# Designing an antibody against a PqqD family chaperone

The target is a lasso peptide biosynthesis PqqD family chaperone from Actinomycetes.

Target sequence: MSVSLAAHVTVVDTDGDAMVLLDERTGKYRQLNPTGALVLRLLLRGATAEDAAAALAERYPQAGAGAGEDVARLLGALRQAGLLRH

Starting antibody Fv, with VH and VL each numbered sequentially: VH: EVQLVESGGDLVKPGGSLKLSCAASGFTFSKYEMSWVRQTPDKRLEWVATINQGGDVKYYPDTVKGRFTISRDNAKNTLYLQMSSLKSEDTAMYYCTRDRIPSRDYETKETYWGQGTSVTVSS VL: NIMMTQSPSSLAVSAGEKVTMNCKSSQSLLFSKYKTNFLAWYQQKPGQSPKLLIYWDSKRASGVPDRFTGSGSGTDFTLTISSVQTEDLAVYYCHQDYFIPPWTFGGGTKLEIK

The two are predicted to dock like this:
């Protein structure tokens, strides 16, 4: 099950570790902090949720055992905002 | 057989623009991330841009951000690099690359490179 | 940004000799889950484009002879050629594609045959 951005969403600016998503239908921006950006970049490149969580824990050790929940929460928030394709 | 053939390299003046193309064959183009990598005259390699399979996610280093745009046409199996505001530092051989498939199987990671197209930025 | 430093910048050996060259990253390239590093080695022969030799620090790409061995961990990586052949004349680059960009190359090690 792969993750992709909705057709009306593009990555506009990836300055540093952060990521900015533009919703082209509304003209609104959503910024992702470095941890969210890491997870989403990996998922968009075809990583599994499990591997994205492992990468999060590797890069940000404080996420630890909660990394899986953090990935799931990010995906849920992005889907609720209409930013991901089904 | 995977083939990547770059074209469009030229001599241009500083501040000029140039669009590079890469014709791909021998694989299902739309299934792969694609990149541009350049080799400067001192033989250093520098990653320049990456575009995901669908063309909706693009990455650039700070050295070219805002000046270069990567794009792809999956119907034509072609990768592009639009370069603007060119500087002498952009003088290089530009290679088109097929990146690994970022899938559940991280162990299958062979890359392929084209022959390159030469860009010279000089007064 | 992850800086990649290669050493030596050049070396010359006789055919049949063992060669070792080094690559150091400014931060860890390890993916602990798989016990592998996001480190690749490329070979560029004169007049040619770079060719993948080694990925995930130690896996040989298709068709690469077994005299080429990659090893290392974390931040320190080694490419070894156990018995150098004349066709191994090239510049060798290490490359990292860790989780987030920018993805960077080392400055290269030029191998010459005496």
């Amino acid at each position: 099950m792969s993750v992709s951005l909705a057709a009306h969403v593009t990555v506009v600016d990836t300055d540093g570790d952060a990521m900015v998503l533009l919703d082209e239908r509304t003209g609104k921006y959503r910024q992702l902090n470095p941890t969210g950006a890491l997870v989403l970049r990996l998922l968009l490149r075809g990583a599994t949720a499990e591997d994205a969580a492992a990468a999060l824990a590797e890069r940000y050790p404080q996420a630890g055992a909660g990394a899986g929940e953090d990935v799931a929460r990010l995906l849920g928030a992005l889907r609720q905002a209409g930013l991901l394709r089904h | 057989e995977v083939q990547l053939v770059e074209s469009g390299g030229d001599l241009v003046k500083p501040g000029g623009s140039l669009k590079l193309s890469c014709a791909a064959s021998g694989f299902t183009f739309s299934k792969y991330e694609m990149s541009w990598v350049r080799q400067t005259p001192d033989k250093r390699l520098e990653w320049v841009a990456t575009i995901n399979q669908g063309g909706d996610v693009k990455y650039y280093p700070d050295t070219v951000k805002g000046r270069f745009t990567i794009s792809r046409d999956n119907a034509k199996n072609t990768l592009y690099l639009q370069m603007s505001s060119l500087k002498s530092e952009d003088t290089a051989m530009y290679y088109c690359t097929r990146d690994r498939i970022p899938s559940r199987d991280y162990e299958t990671k062979e890359t392929y490179w084209g022959q390159g197209t030469s860009v010279t930025v000089s007064s | 940004n992850i800086m990649m430093t290669q050493s030596p910048s050049s070396l010359a050996v006789s055919a049949g000799e063992k060669v070792t060259m080094n690559c150091k990253s400014s931060q860890s390239l390890l993916f602990s889950k798989y016990k592998t590093n996001f480190l690749a080695w490329y070979q560029q022969k004169p007049g040619q484009s770079p060719k993948l030799l080694i990925y995930w620090d130690s896996k040989r790409a298709s068709g690469v002879p077994d005299r080429f061995t990659g090893s290392g961990s974390g931040t320190d990586f080694t490419l070894t050629i156990s018995s150098v052949q004349t066709e191994d004349l090239a510049v060798y680059y290490c490359h990292q594609d860790y989780f987030i960009p920018p993805w960077t190359f080392g400055g290269g090690t030029k191998l010459e045959i005496k």

The structures and the effects on binding are all computational predictions, and none has been measured by experiment.

## The heavy-chain loops and target Arg41 to Arg45

What happens if VH proline 102 goes to aspartate in CDR-H3, and VL leucine 30 to asparagine in CDR-L1?

Result: The candidate ranks far worse than the starting design, which remains the parent. VH Pro102 rests against target Arg45, while VL Leu30 only grazes target Glu58. An aspartate near an arginine looks attractive, but the model cannot place this antibody reliably. Losing proline's rigidity may unsettle the loop, though neither mutation can be blamed alone.

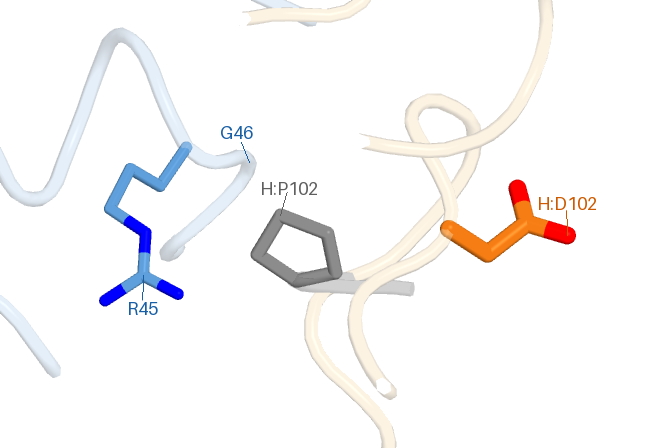
VH proline 102 to aspartate, overlaid on the parent's pose near target Arg45 and Gly46, with the old side chain gray, the new one orange and target residues blue. In every panel, a dashed line is a polar contact in that particular model; the text follows the consensus of the predictions, so the two can differ.

How about VH tyrosine 59 to arginine, in CDR-H2?

Result: By the model, this candidate is far less likely to bind, and it is dropped. The tyrosine lies against target Arg41, whereas the mutant finds no dependable binding position. Repulsion between the two arginines is a plausible cause.

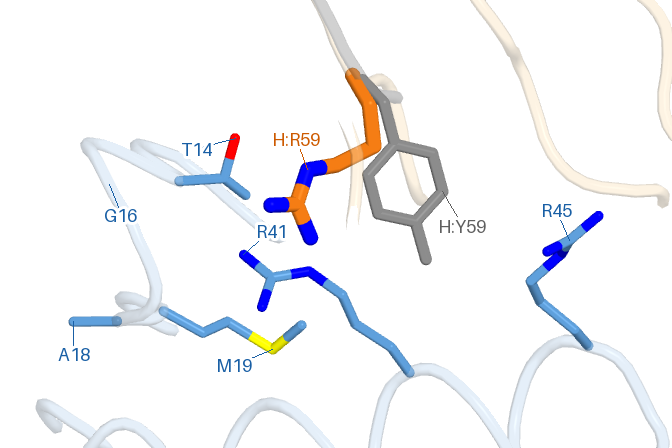
VH tyrosine 59 to arginine, overlaid on the parent's pose near target Met19, Arg41 and Arg45.

In the same loop, what does VH valine 57 to leucine do?

Result: It is predicted to strengthen binding greatly, and the candidate becomes the parent. Valine touches only target Leu44, but leucine, one carbon longer, also reaches Val11 and Arg41. Elsewhere, hydrogen bonds appear between VH Asn52 and the target's Leu44 backbone, and between the VH Arg104 backbone and target Asp51. Filling this largely nonpolar patch may seat the whole antibody better.

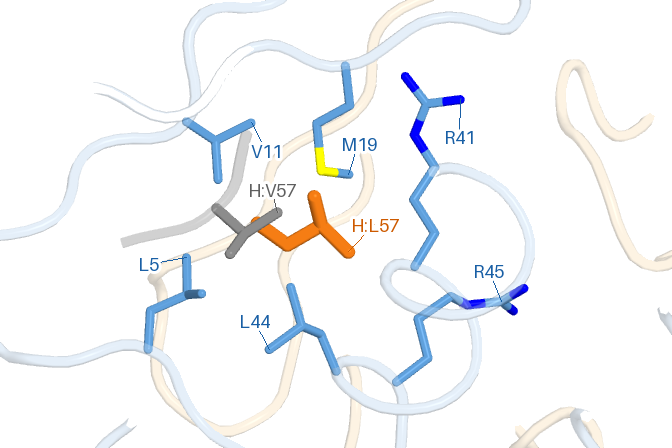
VH valine 57 to leucine, with target Val11, Arg41 and Leu44.

## The light-chain loops and CDR-H2 along the target's helices

Does VL lysine 33 to arginine, a swap in CDR-L1 that keeps the charge, make a difference?

Result: The mutation is expected to reduce affinity and is not kept. Both side chains form a salt bridge with target Asp51 and touch Ala54. Arginine also reaches target Glu50, but VH Ser103 stops packing against Asp51, so the bulkier charged group may disturb a site that both chains share.

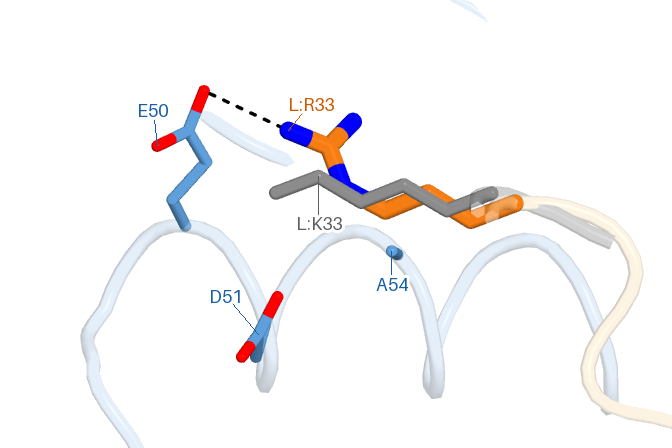
VL lysine 33 to arginine, with target Glu50, Asp51 and Ala54.

What if VH glycine 54 to asparagine, in CDR-H2, comes with VL isoleucine 100 to leucine, in CDR-L3?

Result: The pair ranks better, and both mutations pass into the parent. The glycine has no consistent partner, while the asparagine brushes target Val3 and Ser4. VL Leu100 keeps isoleucine's contact with target Leu38 and trades Arg59 for Arg41. This comparison alone cannot say which mutation matters.

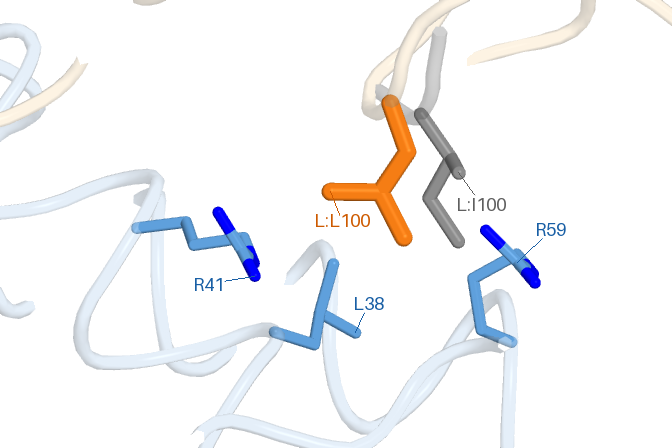
VL isoleucine 100 to leucine, with target Leu38, Arg41 and Arg59.

How does a candidate fare with VH asparagine 52 to isoleucine in CDR-H2 and VL serine 32 to arginine in CDR-L1?

Result: Predicted binding is much weaker, so the parent stays. VL Arg32 replaces serine's side-chain hydrogen bond to target Glu58 with a salt bridge. VH Ile52 touches target Leu44 but cannot make asparagine's hydrogen bond to its backbone. VH Pro102 also loses target Leu42, and VH Ser103 loses target Asp51. These losses seem to outweigh the new charge pair, whichever mutation causes them.

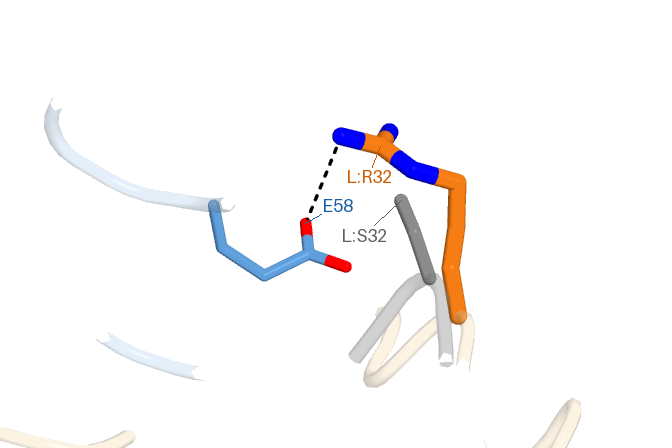
VL serine 32 to arginine, with target Glu58.

What follows from reverting VL leucine 100 to isoleucine while keeping VH Asn54?

Result: The candidate ranks about the same, and the parent keeps leucine. The side chain still meets target Leu38 and switches back from Arg41 to Arg59. Since the two isomers appear interchangeable, the earlier gain probably comes from VH Asn54, although its faint contacts do not explain why.

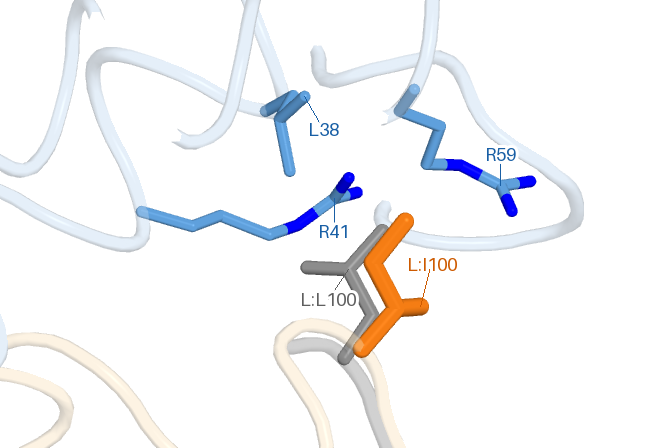
VL leucine 100 to isoleucine, with target Leu38, Arg41 and Arg59.

And VL serine 32 to glutamate, together with VL phenylalanine 99 to leucine in CDR-L3?

Result: The pair is predicted to destabilize the complex severely and is discarded. VL Glu32 gives up serine's hydrogen bonds to target Glu58 and sets a like charge beside it. VL Leu99 retains target Leu42, Ala55 and Arg45, but lacks the ring's reach to Glu58 and Arg59. Nearby light-chain residues gain some packing, while CDR-H3 loses contacts with target Asp51. Repulsion and the missing ring could both contribute.

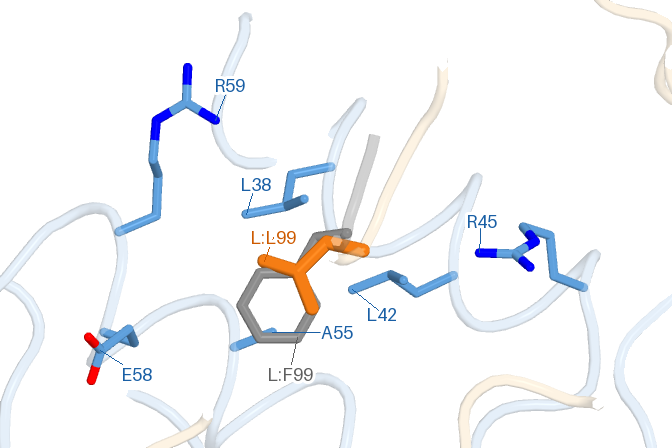
VL phenylalanine 99 to leucine, with target Leu42, Ala55, Glu58 and Arg59.

## Around target Arg41 and Glu58

Back in CDR-H2, what comes of VH tyrosine 59 to histidine?

Result: This mutation is expected to enhance affinity, and it joins the parent. Where tyrosine simply leans on target Arg41, histidine makes a hydrogen bond to it. Histidine is mostly uncharged at neutral pH and can accept a bond through a ring nitrogen, which may explain why it suits a position where arginine does not.

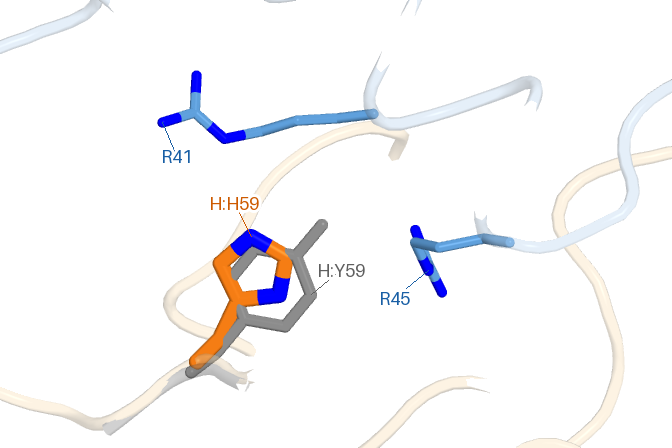
VH tyrosine 59 to histidine, with target Arg41 and Arg45.

What is the effect of VH glutamine 53 to phenylalanine, also in CDR-H2, alongside VL serine 32 to glycine?

Result: The model finds this candidate less likely to bind, and the parent stands. Phenylalanine lies against target Arg45 and Gly46 but forfeits glutamine's hydrogen bond to the Arg45 backbone. Glycine keeps only its backbone bond to target Glu58, and CDR-H3 loses contacts with target Thr48 and Asp51. The added packing apparently fails to cover the combined losses.

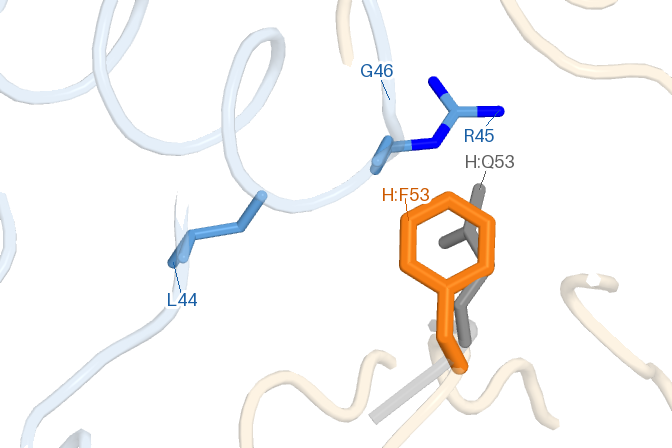
VH glutamine 53 to phenylalanine, with target Leu44, Arg45 and Gly46.

What about VL serine 32 to tyrosine, on its own?

Result: It ranks worse and is set aside. The backbone hydrogen bond to target Glu58 survives, while packing replaces the side-chain bond. VL Phe99 loses touch with target Glu58, and VL Leu100 with target Arg41, perhaps because the rigid ring nudges the light chain out of position.

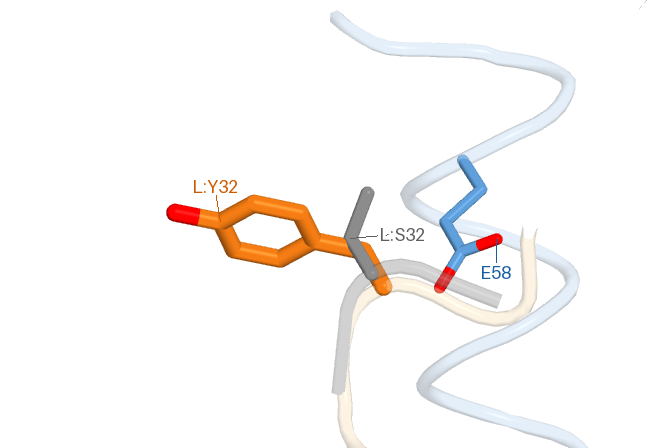
VL serine 32 to tyrosine, with target Glu58.

Where does a candidate land with VH histidine 59 to lysine and, in CDR-L1, VL phenylalanine 31 to isoleucine?

Result: It is far less likely to bind, by the model, and neither mutation is kept. In the parent, VH His59 bonds to target Arg41, and VL Phe31 covers target Asp51 and Ala54. The mutant yields no trustworthy arrangement to compare. A positive charge near Arg41 is again a suspect, but the lost phenyl ring may matter too.

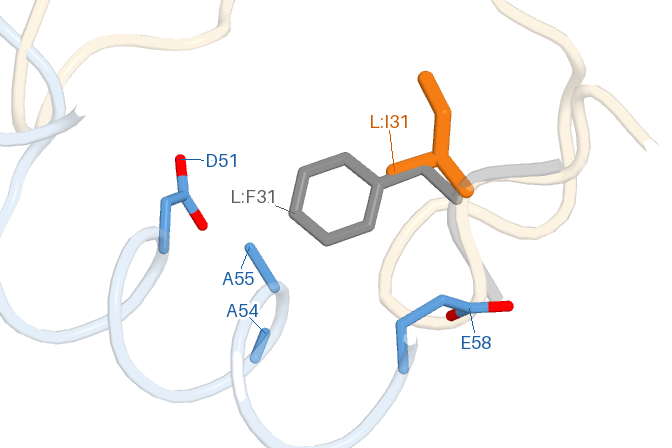
VL phenylalanine 31 to isoleucine, overlaid on the parent's pose near target Asp51, Ala54, Ala55 and Glu58.

## The target's acidic helix and the Leu44 patch

How does CDR-L1 respond to VL tyrosine 34 to glutamine?

Result: The mutation is predicted to weaken binding sharply, so tyrosine stays. Glutamine still hydrogen-bonds to target Asp51, but the ring's packing is gone. VL Phe31 and VH Ser103 also stop packing against that aspartate, and the serine loses its bond to the target's Thr48 backbone. The ring seems to support a whole cluster of contacts.

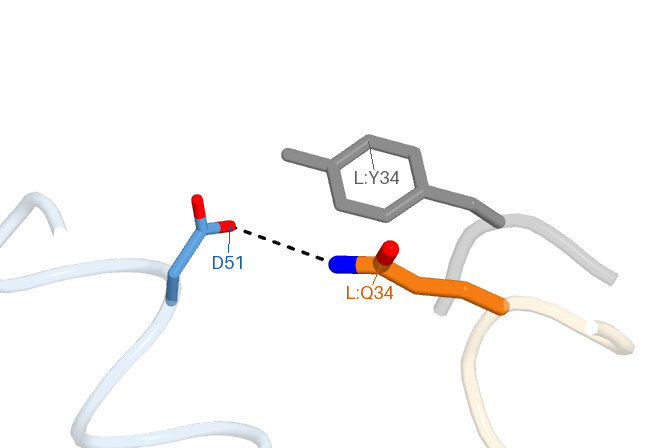
VL tyrosine 34 to glutamine, with target Asp51.

In CDR-H3, what does VH arginine 104 to histidine change?

Result: Expected affinity is essentially unchanged, and the parent retains arginine. Both residues bond to target Asp51 through their own backbone, which probably explains the tolerance. VL Leu100 loses its contact with target Arg41 at no evident cost.

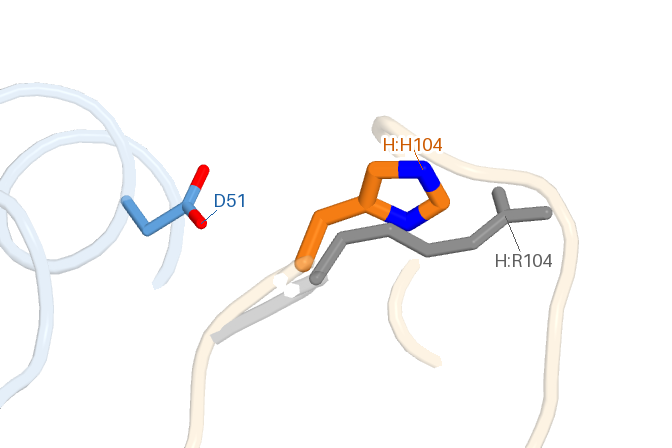
VH arginine 104 to histidine, with target Asp51.

What happens with VH leucine 57 to threonine, in CDR-H2?

Result: The candidate ranks far worse and is dropped. Leucine spans target Arg41, Leu44 and Arg45 in this parent, whereas threonine reaches only Leu44. Like valine, threonine is short and branches close to the backbone, so both comparisons suggest that reach matters here.

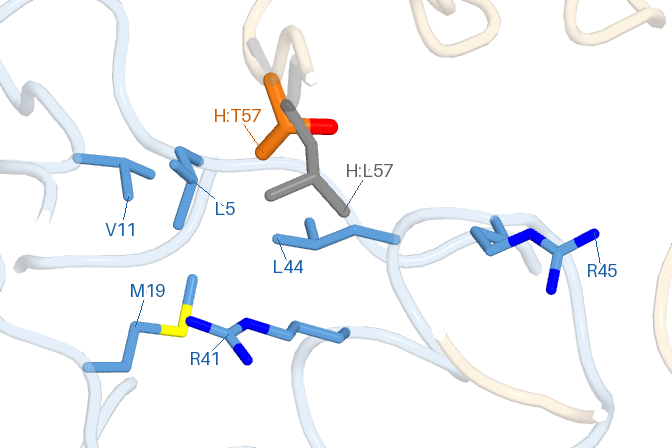
VH leucine 57 to threonine, with target Arg41, Leu44 and Arg45.

And how does VL serine 32 to lysine compare with the parent?

Result: Predicted binding holds about level, and serine stays. Like tyrosine, lysine keeps the backbone bond to target Glu58 and packs against it, while VL Phe99 loses that contact. No salt bridge appears. Serine's side-chain bond therefore looks replaceable, and a flexible chain may fit more easily than a ring.

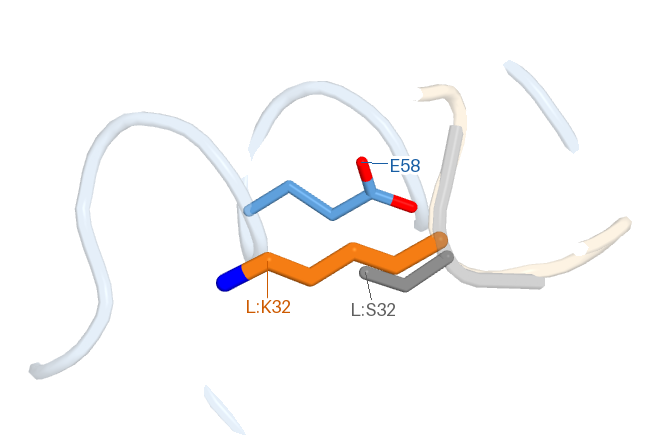
VL serine 32 to lysine, with target Glu58.

## The whole interface

The best design carries VH glycine 54 to asparagine, VH valine 57 to leucine, VH tyrosine 59 to histidine and VL isoleucine 100 to leucine. It ranks far better than the start, and its interface is modeled with confidence.

Final sequence: VH: EVQLVESGGDLVKPGGSLKLSCAASGFTFSKYEMSWVRQTPDKRLEWVATINQNGDLKHYPDTVKGRFTISRDNAKNTLYLQMSSLKSEDTAMYYCTRDRIPSRDYETKETYWGQGTSVTVSS VL: NIMMTQSPSSLAVSAGEKVTMNCKSSQSLLFSKYKTNFLAWYQQKPGQSPKLLIYWDSKRASGVPDRFTGSGSGTDFTLTISSVQTEDLAVYYCHQDYFLPPWTFGGGTKLEIK

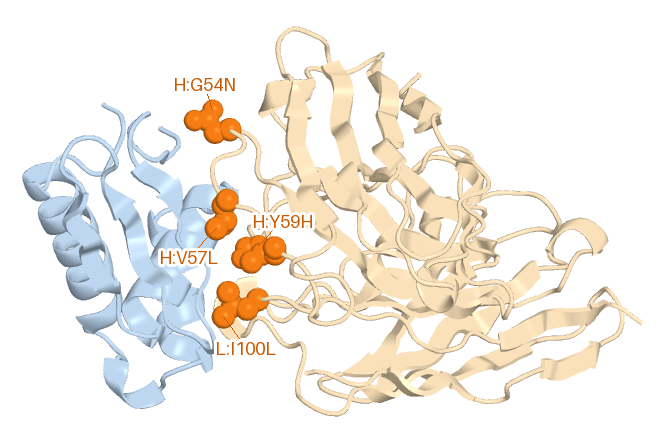
The final complex, with the target pale blue, the antibody pale orange and side chains that differ from the start as orange spheres.

What, then, does this target want? Around its Arg41, Leu44 and Arg45, the predictions favor a hydrophobic side chain with leucine's reach at VH 57 and a neutral hydrogen-bond acceptor such as histidine at VH 59. Asparagine appears useful at VH 54. VH Glu33 and VL Trp103 hold target Arg45, though neither is varied.

Along the target's Asp51 to Glu58, the predictions favor tyrosine at VL 34, lysine over arginine at VL 33, and serine or lysine at VL 32. They also support keeping the polar VH Asn52 and Gln53, the rigid VH Pro102, and the aromatic VL Phe31 and Phe99, but only on evidence from paired mutations. VL 100 accepts leucine or isoleucine, and VH 104 arginine or histidine.

The predictions argue against a positive charge at VH 59, a short side chain at VH 57, a bulky ring or probably an acid at VL 32, and changes that loosen the contacts both chains make around target Asp51.